Q: The target is a DUF5675 domain-containing protein, with this sequence: MIRDEIHSGCILSTLTVKGATFQILERPWLDNRPKVSCIPAGVYEATFLERSSSGKYKNVYWLQDVPDRTGILIHNGNIVTHTQGCLLIGDRRGWLSGKPAVLNSRSALHVFTELLNREPLRLTIQGEH

The starting nanobody, numbered sequentially along its chain, is: QVQLQESGGGLVQAGGSLRLSCAGSGRTSSIKTVAWFRQAPGKEREFVSSIGLSSGRTVYRDSVKGRFTIARDNAANAVYLQMNSLKPEDTAVYYCAADVAYTPDDYWGQGTQVTVSS

Co-folded model of the target and the binder:
């Protein structure tokens, strides 16, 4: 995953896995502050999570051992207000209500989870921070 | 589950000090990070400070750096926010939040009012 489009209000990234390409939206870098910052660049293990304890998240990937963070998921969403530091997945970049966005997020998440066969993955994040 | 309760809010004159406490109950051994947020009326909730309970790493909003100190109190199973040199712009409801190891869901306290008079 390469952070390749930096905005003051969000980060857009290209994610390549098994020859397929996805688009990721994150919050800006704010010194790894909980709930407002993207996570540090690095290598993360992620596991498939069928359902969170609250039931709010279903069929998502959960990043492990993020420095001073928990609850970092790859899940559906379109714009920065839909995340507190998670990775929002889409199949293309666009604009919604004048904000940078990832599009077709629910479909992209489904394709992503099917491509991985719900197996654990190793995510490399490169770029700002 | 985890429950959080803030305390220590109140009315103080500018230049004064307050100490907020975030007491945890339930599965508190699973808490990895505690953060303080604040929200003034008509404004968005904003980050104030955080502490990683394993790493000890602290982070501060620039406007509070040098005035506020976050620390853990292991004996009380709590995290506190020492607020010195208070200014009227620090007036807000202060919330603590926790991230835990067993779920991606987060936990929030109910908030405590801090009012700084000029």
């Amino acid at each position: 995953m390469i952070r390749d489009e930096i905005h003051s209000g969000c980060i857009l990234s290209t994610l390549t896995v098994k020859g397929a390409t996805f688009q990721i939206l994150e919050r800006p870098w704010l010194d790894n502050r909980p709930k407002v910052s993207c996570i540090p660049a690095g290598v993360y293990e992620a596991t498939f999570l069928e359902r969170s304890s609250s039931g709010k998240y279903k069929n998502v990937y959960w990043l492990q051992d993020v420095p001073d963070r928990t609850g970092i998921l790859i899940h559906n969403g379109n714009i920065v207000t839909h995340t507190q530091g998670c990775l929002l997945i889409g199949d293309r970049r666009g604009w919604l209500s004048g904000k940078p966005a990832v599009l077709n997020s629910r479909s992209a998440l489904h394709v992503f989870t099917e491509l991985l066969n719900r197996e654990p993955l190793r995510l490399t994040i490169q770029g700002e921070h | 589950q985890v429950q959080l309760q803030e305390s220590g809010g109140g009315l103080v004159q500018a230049g004064g000090s307050l100490r907020l406490s975030c007491a945890g109950s339930g599965r508190t051994s699973s808490i990895k990070t505690v953060a303080w947020f604040r929200q003034a009326p008509g404004k968005e909730r904003e980050f104030v400070s955080s502490i990683g309970l394993s790493s000890g790493r602290t982070v501060y909003r620039d406007s509070v750096k040098g005035r506020f100190t976050i620390a853990r109190d292991n004996a009380a199973n709590a995290v506190y926010l020492q607020m010195n040199s208070l200014k009227p712009e620090d007036t807000a409801v202060y919330y603590c939040a926790a991230d835990v190891a067993y779920t991606p869901d987060d936990y929030w306290g109910q908030g405590t009012q801090v009012t700084v008079s000029s």

A: Every structure and outcome here is a model's prediction of the interface, and none is a laboratory measurement.

Q: What does S50N+G52K do in the binder's CDR2?

A: It underperforms the starting design in silico. Binder S50 rests against target P34, and G52 grazes target D68. The variant has no reliable pose, so its contacts are unknown. Both side chains grow, which may crowd the interface, but neither can be blamed alone.

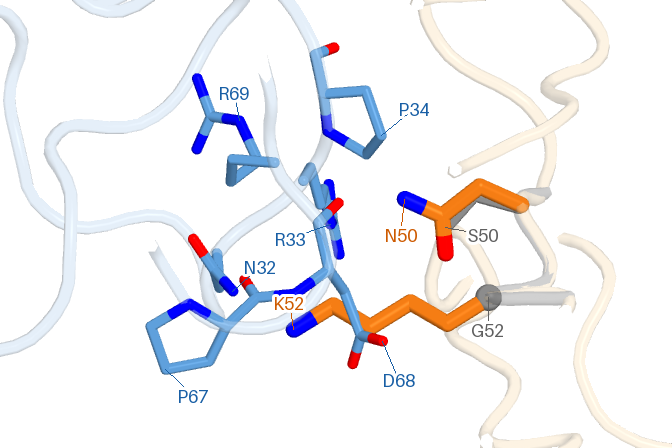
S50N+G52K overlaid on the earlier pose near target P34 and D68, with old side chains gray, new ones orange and target residues blue. These views use one predicted model apiece and draw its polar contacts as dashes; only those that persist from model to model count as bonds in the text.

Q: How about V100N+D105Y in CDR3?

A: The pair is predicted to weaken binding greatly. In the template, still the starting design, V100's backbone hydrogen-bonds to target T70, and D105 bonds to target S53 and S54. Tyrosine may be too bulky for that serine loop, though the pose is uncertain and the edits aren't separated.

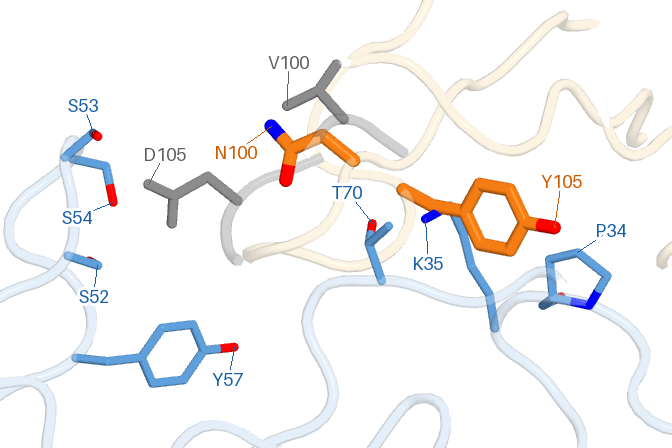
V100N+D105Y overlaid on the earlier pose, with target S53, S54 and T70.

Q: And R57K in CDR2 with D105T?

A: R57K+D105T underperforms by a wide margin in silico. Binder R57 only brushes target D31, N32 and D68, and lysine keeps its charge. That makes the loss of D105's carboxylate the likelier cause, but no dependable pose confirms it.

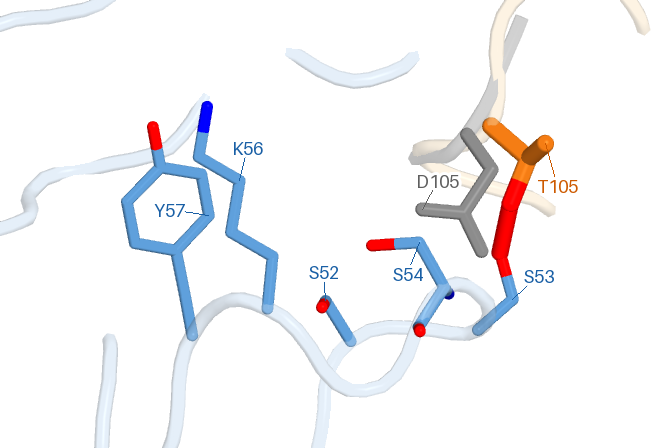
D105T beside target S52, S53 and S54.

Q: What happens with P104T in CDR3?

A: Predicted binding weakens sharply. The proline nestles against target L49, S52, W62, G71 and L73, a largely nonpolar patch. With threonine the model cannot place the binder confidently, so this template may depend on the ring's packing or stiffness.

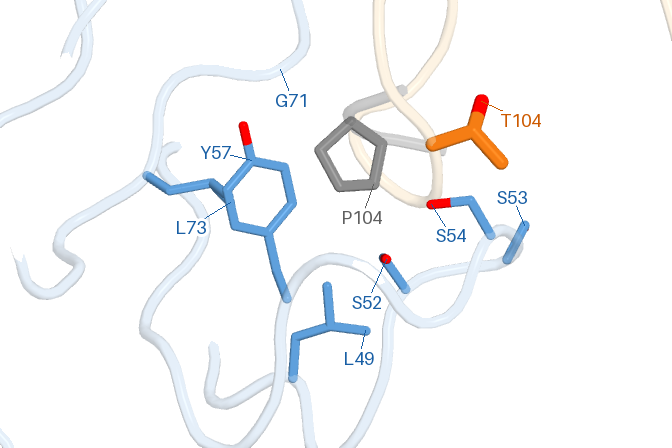
P104T overlaid on the earlier pose, near target L49, G71 and L73.

Q: What about G52D+D105N?

A: In silico it falls far below the template, and no clear pose emerges. Binder D52 would put an acid near target D68, while N105 removes the charge facing the target's serines. Either could hurt.

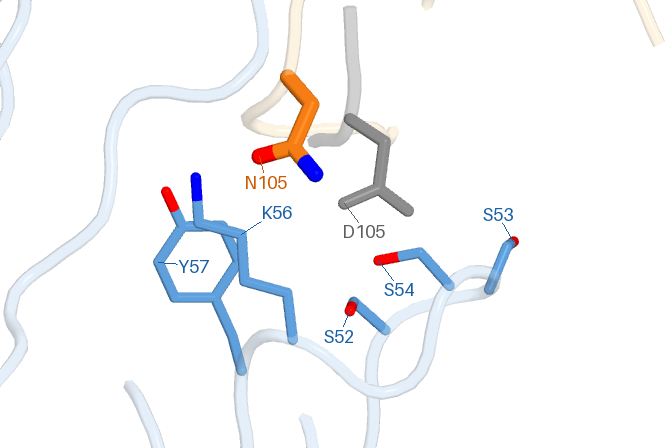
D105N overlaid on the earlier pose, beside target S52, S53 and S54.

Q: What does A35E do in CDR1?

A: Predicted binding is essentially unchanged. Glutamate keeps alanine's contact with target P34 and adds a salt bridge to target K35, while binder T103 gains a hydrogen bond to the backbone of target S53. These additions bring no net benefit, and the template stays.

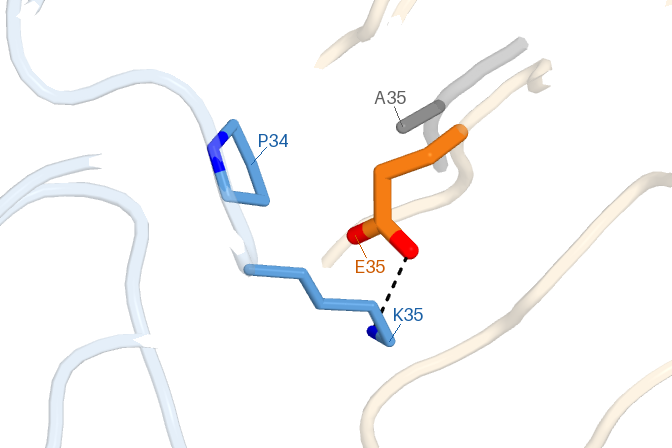
A35E with target P34 and K35.

Q: How does D99N+P104F fare in CDR3?

A: It underperforms heavily in silico. Binder D99 forms a salt bridge with target K35 and lies against target T70. Asparagine cannot supply that charge, and phenylalanine may not fit where the proline sits. Without a trustworthy pose, both remain suspects.

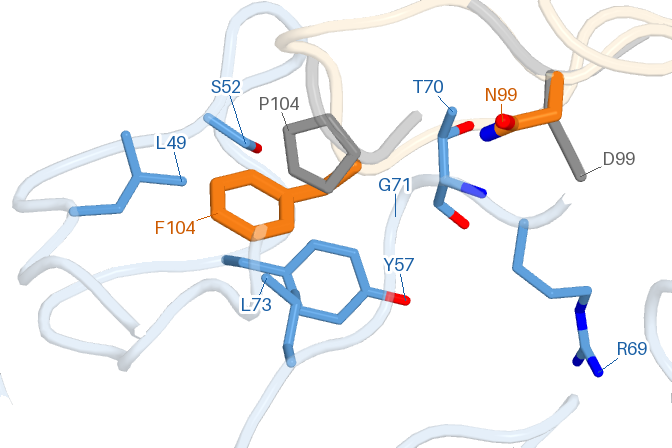
D99N+P104F overlaid on the earlier pose, near target L49, T70 and L73.

Q: And V100R alone?

A: It is predicted to weaken binding, and the pose becomes uncertain. Valine bonds to target T70 through its backbone, which arginine could also do. Perhaps the long, charged side chain disturbs the loop, but the contacts don't settle it.

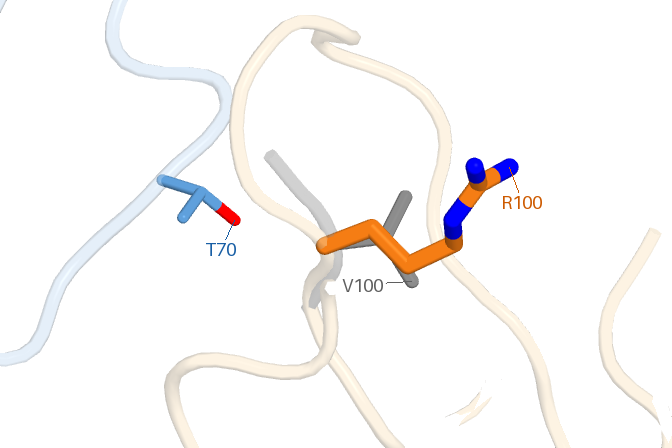
V100R beside target T70.

Q: What comes of D99E?

A: This variant outperforms the template in silico. Glutamate retains the salt bridge to target K35 and the contact with target T70, and adds a hydrogen bond to T70's backbone. One more methylene seems to let the acid reach both partners. D99E enters the template.

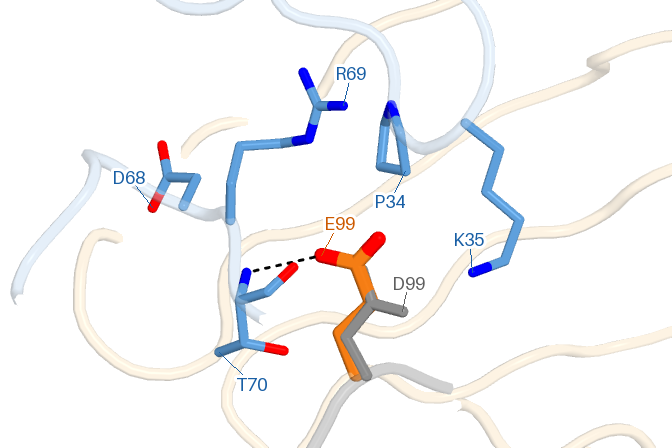
D99E with target K35 and T70.

Q: What about S55H in CDR2?

A: Weaker binding is predicted. The serine donates a hydrogen bond to target D68, whereas histidine makes no lasting contact with the target. A short hydroxyl appears to suit that spacing better than a ring.

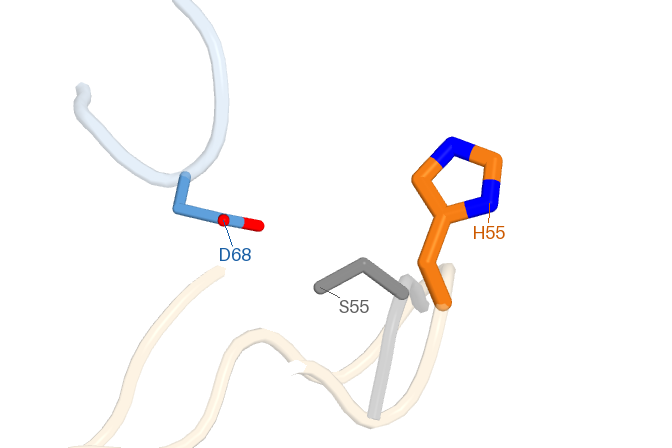
S55H near target D68.

Q: And D106W in CDR3?

A: The variant badly underperforms in silico. Binder D106 lies against target K35 and forms a salt bridge with it. Tryptophan removes the charge and adds bulk, either of which might explain why no convincing pose remains.

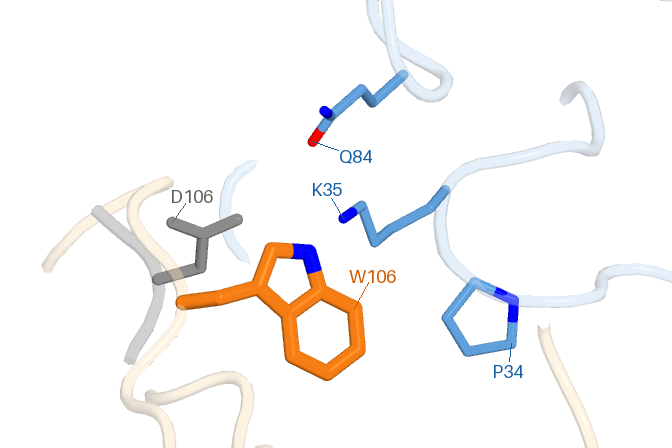
D106W near target P34, K35 and Q84.

Q: What does E99N do?

A: It is expected to weaken binding severely, leaving the pose unresolved. Asparagine is shorter and neutral, so it gives up the salt bridge to target K35 and may miss target T70's backbone. Since the similarly sized aspartate works here, charge is probably the main requirement.

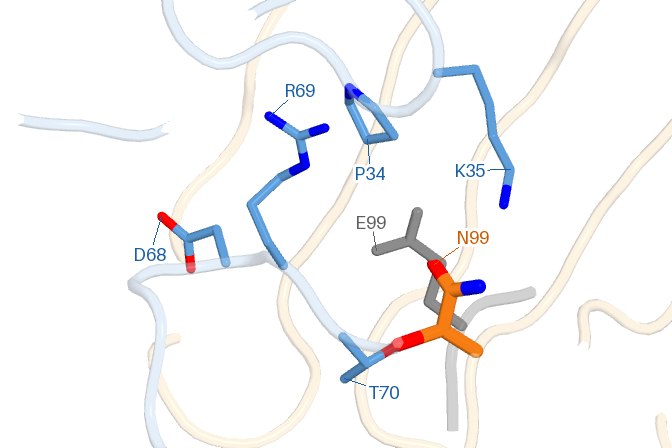
E99N near target K35 and T70.

Q: How does A35E fare on the template carrying E99?

A: Here it outperforms the template in silico and is kept. As before, glutamate touches target P34 and pairs with target K35, and this time binder T103 gains packing against target S53. The templates differ only at position 99, so the two acids may fit around the lysine better when both are glutamates.

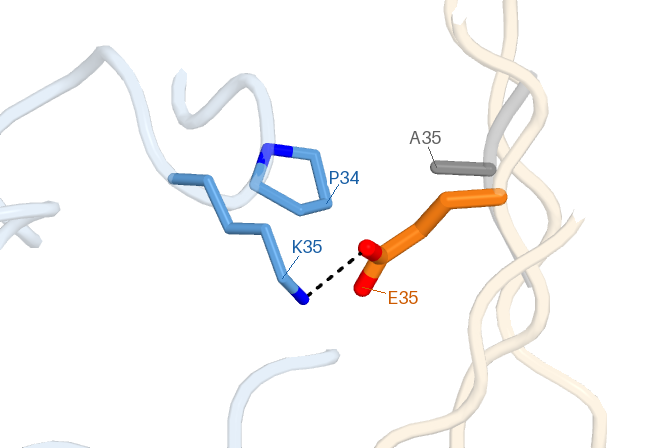
A35E beside target P34 and K35.

Q: What about T103S+P104T in CDR3?

A: Together they are predicted to strengthen binding, and both join the template. Binder T103 bonds to target S53's backbone, whereas serine only skims the target. T104 keeps just target W62 from the proline's patch. Binder D62 loses a salt bridge to target R33, and binder D105 loses bonds to target S52 and the S53 backbone.

In exchange, binder K32 in CDR1 hydrogen-bonds to the backbone of target V66 and R69 and leans on target D68. The binder may be settling more closely onto that loop. P104T alone hurts the starting design, so its effect apparently depends on the surrounding residues.

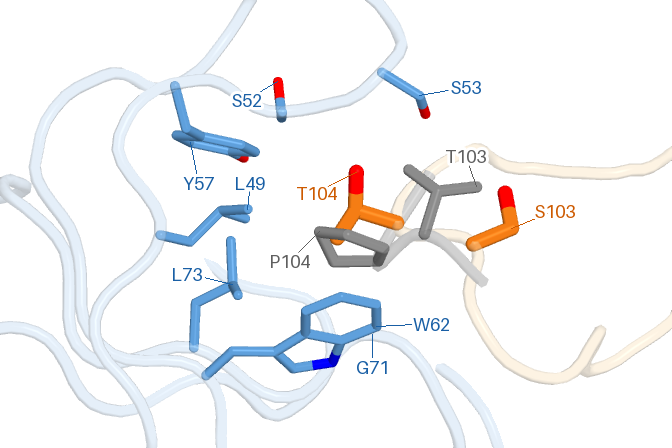
T103S+P104T near target L49, S53, W62 and L73.

Q: What if T104P puts the proline back?

A: The reversal underperforms in silico, so threonine stays. Proline regains its broad packing, including target L49 and L73. The binder's D62 pairs with target R33 again, and its S103 and D105 bond to target S53 and S52, respectively. However, binder E99 loses contact with target R69. Threonine is thus favored in this setting despite touching less, which the contacts don't fully explain.

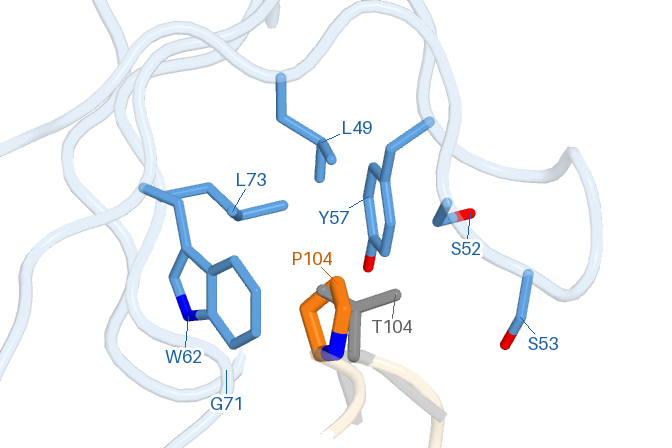
T104P near target L49, W62, G71 and L73.

Q: And A101Y+Y102G in CDR3?

A: Stronger binding is predicted, and the pair is carried forward. Before and after, binder position 101 merely grazes target T70, and 102 grazes target W62. The one gain is binder K32 packing against target R69. Moving the aromatic ring and adding a flexible glycine may help the loop settle, but neither edit can be credited alone.

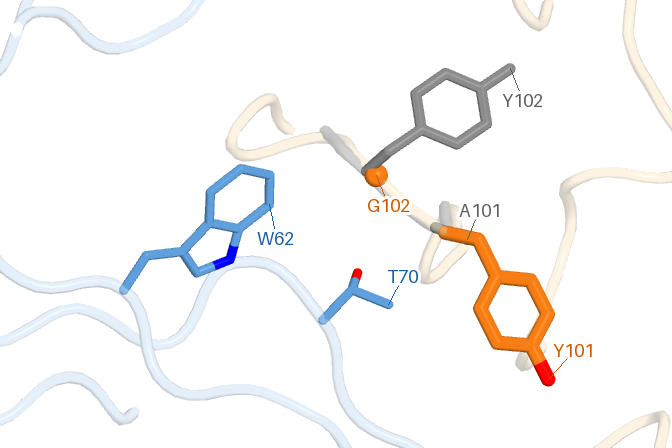
A101Y+Y102G with target W62 and T70.

Q: Which design comes out best overall?

A: The one carrying A35E+D99E+A101Y+Y102G+T103S+P104T. It far outperforms the starting design in silico, and its interface is predicted with confidence. Its sequence is: QVQLQESGGGLVQAGGSLRLSCAGSGRTSSIKTVEWFRQAPGKEREFVSSIGLSSGRTVYRDSVKGRFTIARDNAANAVYLQMNSLKPEDTAVYYCAAEVYGSTDDYWGQGTQVTVSS

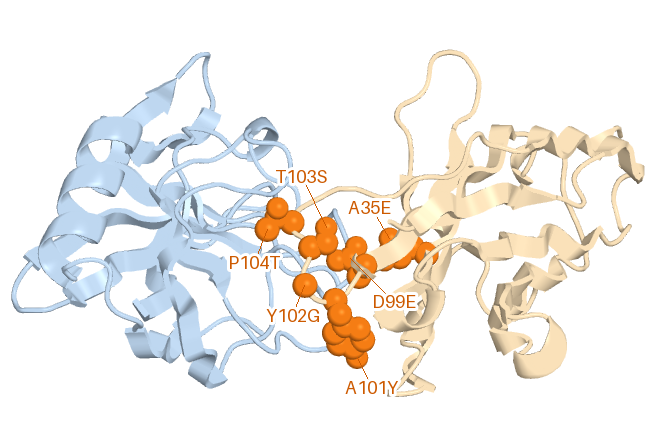
The final complex, with the target pale blue, the binder pale orange and side chains that differ from the start as orange spheres.

Q: What does this target want from a binder?

A: The predictions favor acids around target K35, with glutamate at binder positions 99 and 35 and the framework aromatics F37 and W108 alongside. Binder F47 and S50 cover target P34.

The target's loop from V66 to G71 offers hydrogen-bond partners, mostly on its backbone. The binder meets them with K32, T33, E99 and the backbones of V100 and S103. Target D68 takes a short hydroxyl from binder S55 and a positive charge from binder R57.

Beside target W62, the predictions favor threonine at binder 104 once E35, E99 and S103 are present, but proline in the starting design. Y101 and G102 are favored as a pair. Aspartate at 105, facing target S54, seems worth keeping, although its replacements all come with a second edit.

They argue against a neutral amide at binder position 99, tryptophan at 106, arginine at 100, histidine at 55, and enlarging 50 and 52 together. They also caution against judging an edit by added contacts alone, since its value can change with the rest of the binder.